Scientist: How does a small helical protein grip a loop-rich surface where charged side chains and exposed backbone lie beside greasy patches? That is the problem posed by this OmpA/MotB domain protein from Bacteroidales.

The target sequence is MANNKIKVTGRAQNSTALGIVHAYIQMFPKTTLADLRRAFPNDIAPDKGVDELFLPVAEAEARNAKSDMSLYFVKGERPLNLADGTKIALSQIWTAKSLANLVAVAEKIGIEAETNKDSGKNFNASGFFIEYLNGWKPDAPKKGCLGMLALLTMVGGGAAWWLIG

The starting 80-residue minibinder is SIEEEFQKKVENLKEAFVKYVDYVEKKGEDPDDEIVSIFLKGILKLYEMADKHGIKDVKELRKFAKFFSETVNGVATEDD

Co-folded model of the target and the binder:
Amino acid sequence: MANNKIKVTGRAQNSTALGIVHAYIQMFPKTTLADLRRAFPNDIAPDKGVDELFLPVAEAEARNAKSDMSLYFVKGERPLNLADGTKIALSQIWTAKSLANLVAVAEKIGIEAETNKDSGKNFNASGFFIEYLNGWKPDAPKKGCLGMLALLTMVGGGAAWWLIG
Amino acid sequence: SIEEEFQKKVENLKEAFVKYVDYVEKKGEDPDDEIVSIFLKGILKLYEMADKHGIKDVKELRKFAKFFSETVNGVATEDD
Repeated sequence: MANNKIKVTGRAQNSTALGIVHAYIQMFPKTTLADLRRAFPNDIAPDKGVDELFLPVAEAEARNAKSDMSLYFVKGERPLNLADGTKIALSQIWTAKSLANLVAVAEKIGIEAETNKDSGKNFNASGFFIEYLNGWKPDAPKKGCLGMLALLTMVGGGAAWWLIG
Repeated sequence: SIEEEFQKKVENLKEAFVKYVDYVEKKGEDPDDEIVSIFLKGILKLYEMADKHGIKDVKELRKFAKFFSETVNGVATEDD
């Protein structure tokens, strides 16, 4: 059995699904749209009334525009930014069963997930939060002078304040 | 009129969904995917009908679509 690496907690079923995909991208930061579709095939959510779990944002916006209904996550910070510059949207309607199917796929790659609006944790603006498990962490973020200094001071304690002041 | 028929179809679909949700909640069950899909497709067809016939008053359909999405995704239902 693979050691679990990430736990996702969502406020609702749809935000949990979104958090799972965010966790996948943290594990595989070079993933493409084709990779996402391979990892999370459309049959995870049969009979949803939409035929694609993932669409480029422009196509997803076109789908949403036809019905005032938010069929895809296109607003705010919810779109997914892939390393190749592609911006994509996840389908927004998730039943308990379709989420369970997604969770089962995610568990095979080390992602735990649950929906728990009463978790006592602060959800982000997209309605989920992520915890790292068993010593796993994503690769270091791309450098910036301040970002690199913050990382070093977190490990070294105390040192960051003398650089500022 | 076509607009009256549209509004009646919206009300009928909403009533059916509310009854379905009440039924599954009383049984302690989650909504079934296939039945949820039928309601979603019904909502989308009503939007198509409104567009095809130039019906601009879609306020009740929009309210129902919001309620449907929140209920299916497990967000608490608003009572107002």

Colleague: Every structure and outcome here is computed, not measured. The binder's second helix runs along target D47 to G49 and S67 to L71, while its third reaches target D68, M69, Q13 and the stretch from Q92 to T95. Each round mutates the best design so far, the reference.

Scientist: In what direction would F68→Y with S69→Y move predicted binding?

Colleague: Downward, so neither stays. Binder Y69 lies against target M69, S70 and I93 and hydrogen-bonds to the S70 backbone, where serine hardly reached. But Y68 loses the phenylalanine's contact with target M69. That loss may outweigh the gain, though either tyrosine could be responsible.

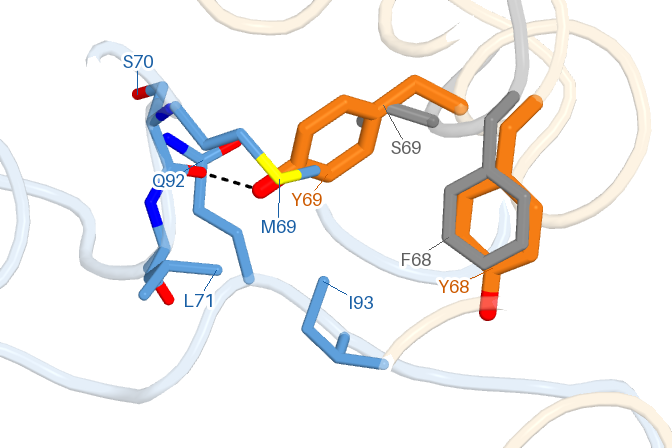
Binder S69→Y and F68→Y near target M69, S70 and I93, with old side chains gray, new ones orange and target residues blue. These views use one predicted model apiece and draw its polar contacts as dashes; the text counts only contacts that most of the models share.

Scientist: Should L44→D and N73→P go into affinity maturation?

Colleague: No; they seem to undermine predicted binding severely, and no reliable complex emerges. Binder L44 rested against target L71, and N73 hydrogen-bonded to the backbones of target Q13, Q92 and W94. Aspartate puts charge at a greasy contact, while proline lacks both the side-chain amide and the backbone NH. Either could be enough.

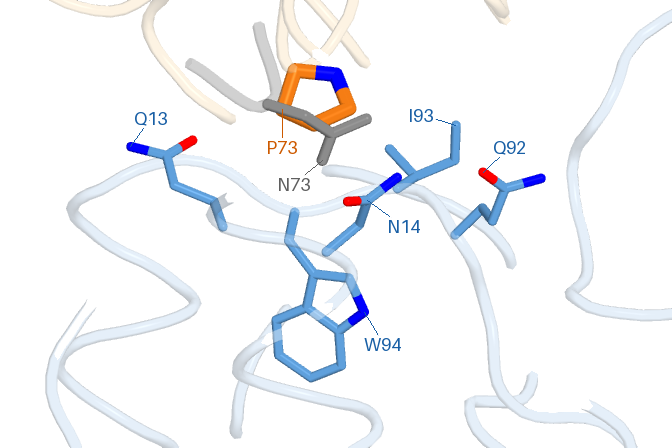
Binder N73→P beside target Q13, N14, Q92 and W94.

Scientist: Do E15→S, Y47→F and S69→I bring about stronger predicted binding than the reference?

Colleague: Yes, and all three carry forward. Binder F47 gives up tyrosine's hydrogen bond to the target S67 backbone, but keeps touching S67 and D68 and adds M69. Binder I69 settles against target M69 and S70, while position 15 stays off the interface. Better nonpolar cover around the methionine is a plausible shared cause.

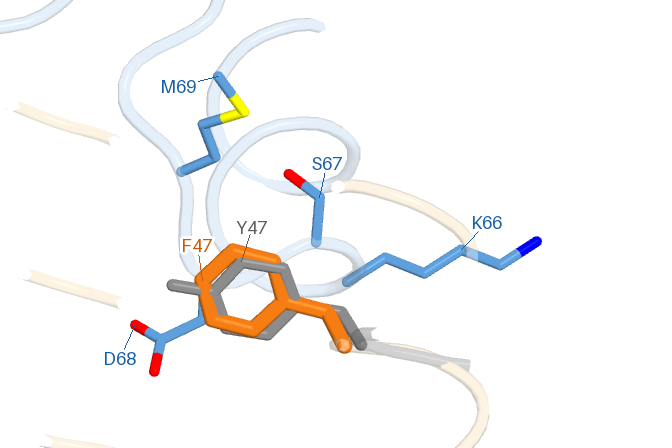
Binder Y47→F beside target K66, S67, D68 and M69.

Scientist: Which way would P31→F, M49→Q and I69→M move modelled binding?

Colleague: Downward, so the reference stands. Binder positions 31 and 49 have no lasting target contact before or after. The new methionine still meets target M69 but trades S70 for Q92 and I93, and binder D30 and D33 lose touch with target A96 and T95. A flexible chain may fit less well than isoleucine, but it isn't tested alone.

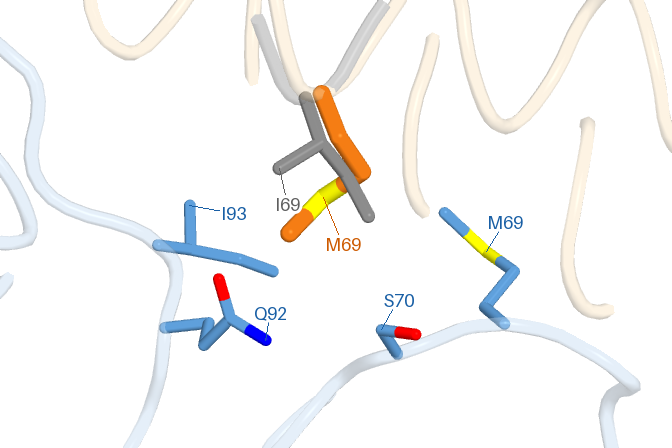
Binder I69→M among target M69, S70, Q92 and I93.

Scientist: Should A65→G and V75→E be included?

Colleague: Yes; they seem to boost predicted binding, and both stay. Binder G65 only grazes target M69, which alanine touched, and E75 lies against target A12 as valine did. These contacts don't explain the gain.

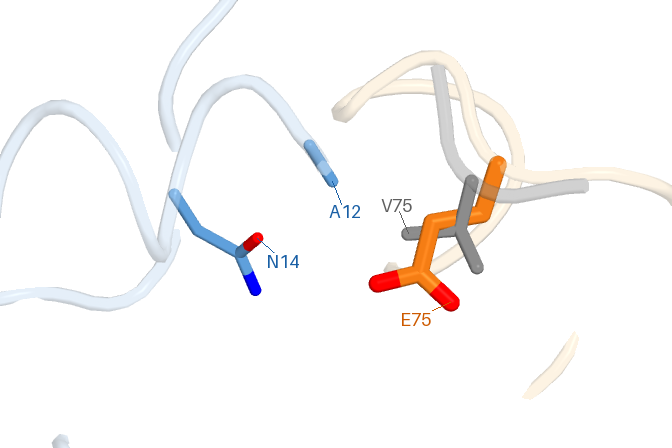
Binder V75→E near target A12 and N14.

Scientist: Do V58→K and E70→K strengthen computed binding?

Colleague: Yes, so this becomes the reference. Binder K58, like the valine, only brushes target D68, and position 70 makes no lasting contact either way. Binder S37 moves its hydrogen bond from the target D47 backbone to that of K48. Added positive charge may suit the acidic D68, although neither lysine shows a salt bridge here.

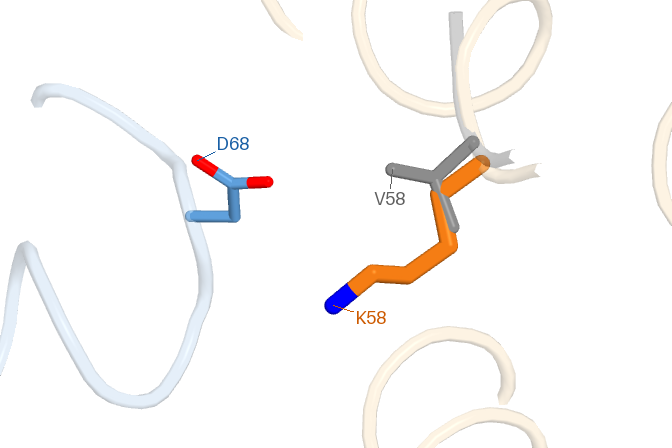
Binder V58→K near target D68.

Scientist: In what direction, if any, would P31→L and D57→N move binding?

Colleague: No direction; predicted binding stays about level, and the reference is unchanged. Both are binder loop positions without a lasting target contact, old or new.

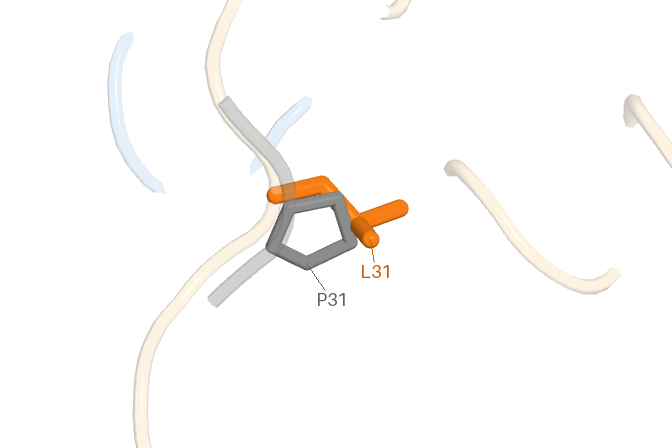
Binder P31→L, with no target residue close enough to draw.

Scientist: Should K58→V and I69→S go in?

Colleague: No; these reversions seem to undermine predicted binding badly. Binder V58 has no hold on target D68, and S69 merely skims target I93, abandoning isoleucine's contacts with M69 and S70. Losing both a nearby positive charge and nonpolar cover probably accounts for it, in unknown shares.

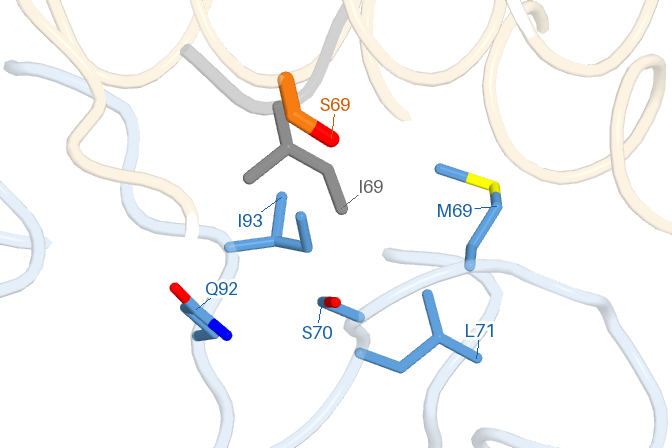
Binder I69→S near target M69, S70, Q92 and I93.

Scientist: Do D30→K and F68→Q give stronger predicted binding?

Colleague: No, it weakens, and both are dropped. Binder K30 touches target A96 as aspartate did, and Q68 grazes target M69 as phenylalanine does in this reference. Binder I69 loses target S70. Lysine might be repelled by target K97, or glutamine might support the binder's fold less well, but the contacts settle neither idea.

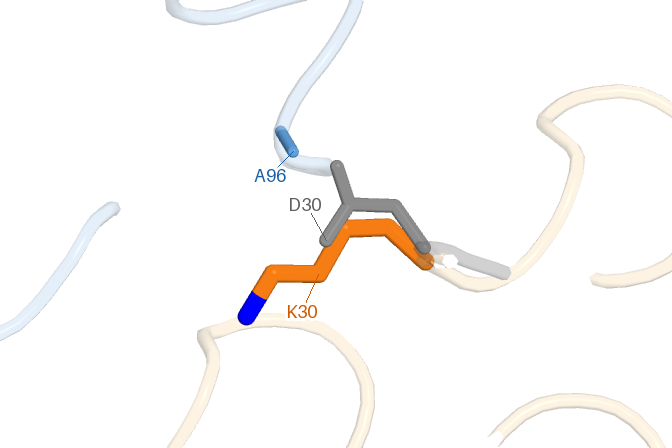
Binder D30→K beside target A96.

Scientist: Where would L40→I with D51→V take modelled binding?

Colleague: Sharply downward, so neither is kept. Binder L40 lay across target G49 and M69, whereas I40 meets I93 instead. V51 loses aspartate's faint contact with target K66. Isoleucine branches closer to the backbone than leucine, so shape may matter here, though the valine could share the blame.

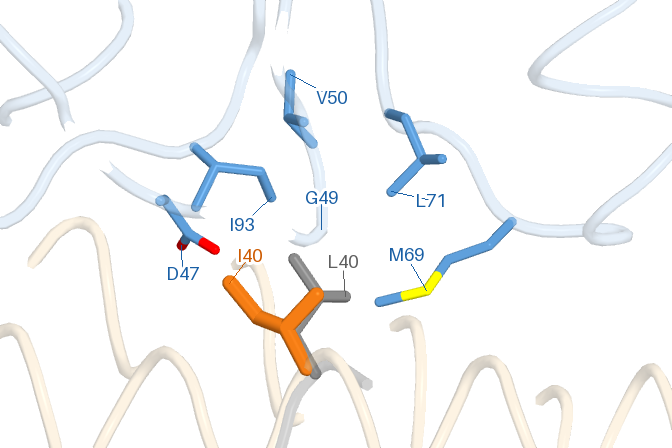
Binder L40→I among target G49, M69 and I93.

Scientist: Should F47→S and D51→N go into affinity maturation?

Colleague: Yes; they seem to boost predicted binding and join the reference. Binder S47 gives up the ring's contact with target M69, but hydrogen-bonds to target D68 and the backbones of K66 and S67. N51 also bonds to the K66 backbone, which aspartate scarcely approached, and binder K58 now rests against target D68. Small hydrogen-bond donors appear to suit this polar edge.

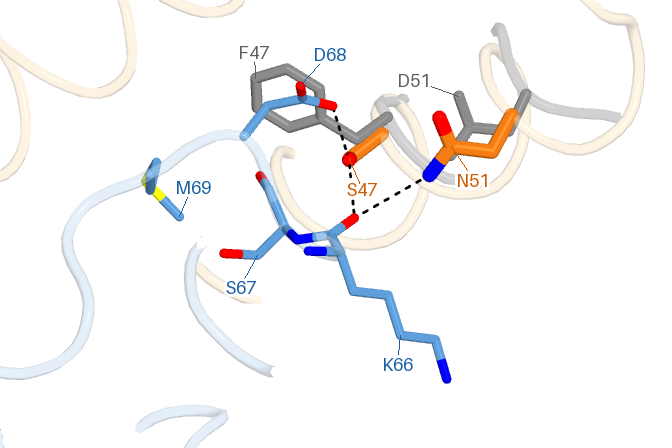
Binder F47→S and D51→N beside target K66, S67 and D68.

Scientist: Do D30→I and G65→F bring about stronger computed binding?

Colleague: No, it weakens greatly, and both are discarded. Binder I30 loosens the contact with target A96. F65 reaches target M69, S70, L71 and I93, far beyond glycine, and binder E75 gains a salt bridge to target R11. Yet binder L40 loses target M69, L44 loses S67, and S47 loses its bond to K66. The ring may wedge its neighbours out of place.

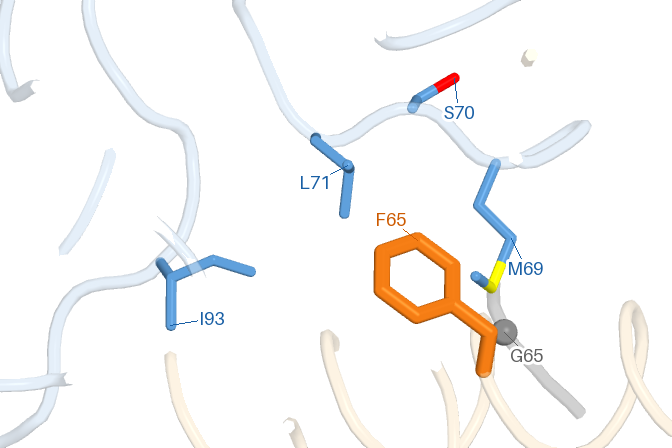
Binder G65→F against target M69, S70, L71 and I93.

Scientist: In what direction would N51→R and L61→A move predicted binding?

Colleague: Neither; it stays about put, as does the reference. Binder R51 keeps the bond to the target K66 backbone and also leans on that residue. A61 loses leucine's contact with target D68, and binder S47 loses its bond to K66. Gains and losses may cancel.

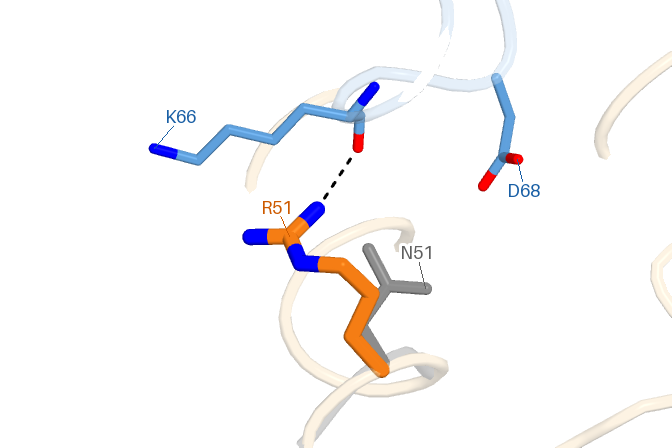
Binder N51→R near target K66 and D68.

Scientist: Should V36→I and S37→G be included?

Colleague: Optional; predicted binding seems unaffected, and they aren't carried forward. Binder I36 covers target T95 as valine did. G37 loses serine's bond to the target D47 backbone and only brushes K48. That bond may be worth little, perhaps because water can replace it, unless isoleucine compensates.

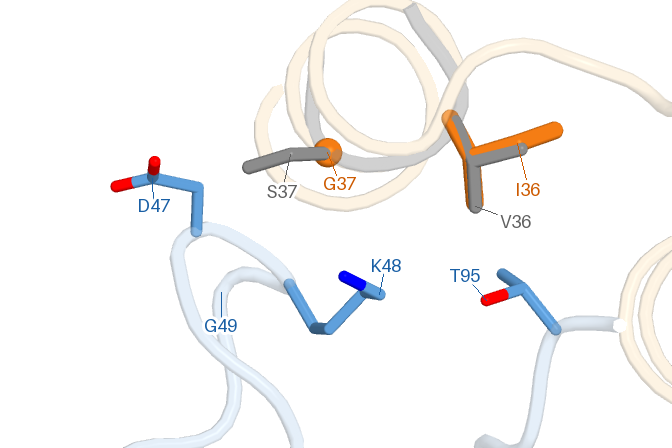
Binder V36→I and S37→G near target D47, K48 and T95.

Scientist: Do V36→F, I69→M and V72→G strengthen modelled binding?

Colleague: No, it falls steeply, so all are dropped. Binder F36 still meets target T95, and methionine presses on target M69, Q92 and I93, which isoleucine only skims in this reference. G72 keeps the backbone bond to target Q13 but loses T95, and binder E75 leaves target A12. Glycine may leave a gap and loosen the helix, though both larger side chains are suspects too.

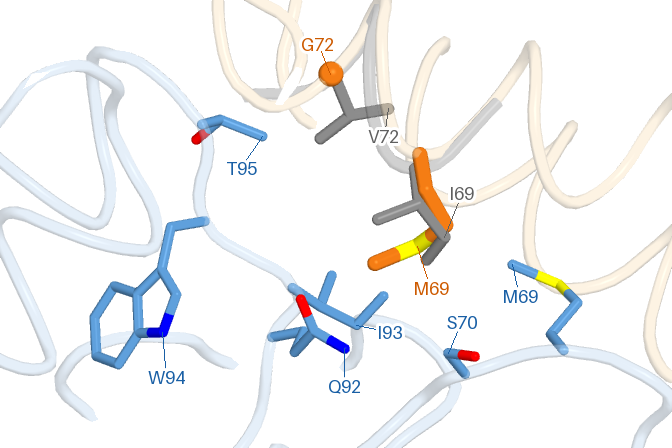
Binder I69→M and V72→G near target M69, Q92, I93 and T95.

Scientist: Which way would S47→F and K58→V move predicted binding?

Colleague: Downward, and the reference holds. Binder F47 regains target M69 but forfeits serine's hydrogen bonds, and N51 loses its bond to target K66. V58 cannot make the salt bridge that K58 forms with target D68 in this reference. Nonpolar contact seems a poor exchange for that polar network.

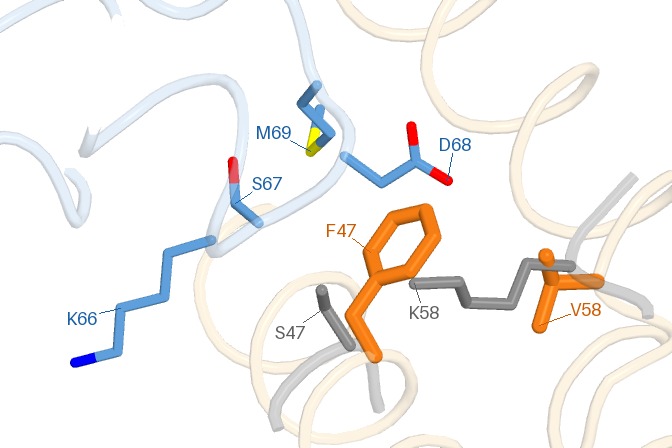
Binder S47→F and K58→V beside target K66, S67, D68 and M69.

Scientist: Which design comes out best overall?

Colleague: The one formed when F47→S and D51→N go in. Relative to the start it carries E15→S, Y47→S, D51→N, V58→K, A65→G, S69→I, E70→K and V75→E. Its modelled interface is confident, and its predicted binding is far better.

Its sequence is SIEEEFQKKVENLKSAFVKYVDYVEKKGEDPDDEIVSIFLKGILKLSEMANKHGIKDKKELRKFGKFFIKTVNGEATEDD

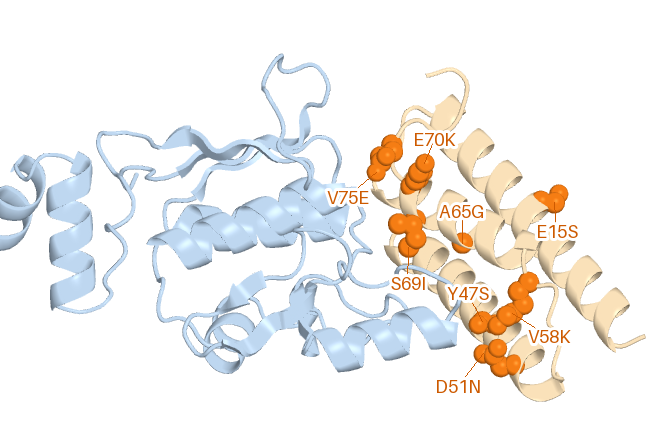
The final complex, with the target pale blue, the binder pale orange and side chains that differ from the start as orange spheres.

Scientist: So what does this target want from a binder?

Colleague: The predictions favor a fitted nonpolar centre with polar anchors around it, though the mutations come in groups, so individual preferences are inferences. In the centre, binder L40 and I43 cover target M69, with L44 alongside, isoleucine at 69 and a small residue at 65. Binder V36 and V72 flank target T95.

At one edge, they favor small donors, binder S47 and N51, facing the target K66 and S67 backbone, with binder K58 and R62 pairing with target D68. Binder D33 and K41 form salt bridges to target K48 and D47, while N73 ties together the target backbone at Q13, N14, Q92 and W94.

They disfavor the combinations that put aspartate at binder position 44, proline at 73, isoleucine at 40, phenylalanine at 65 or glycine at 72, and those that replace K58 or I69. Extra contact alone is no guide, since bulky side chains repeatedly touch more of this target in designs predicted to bind less well.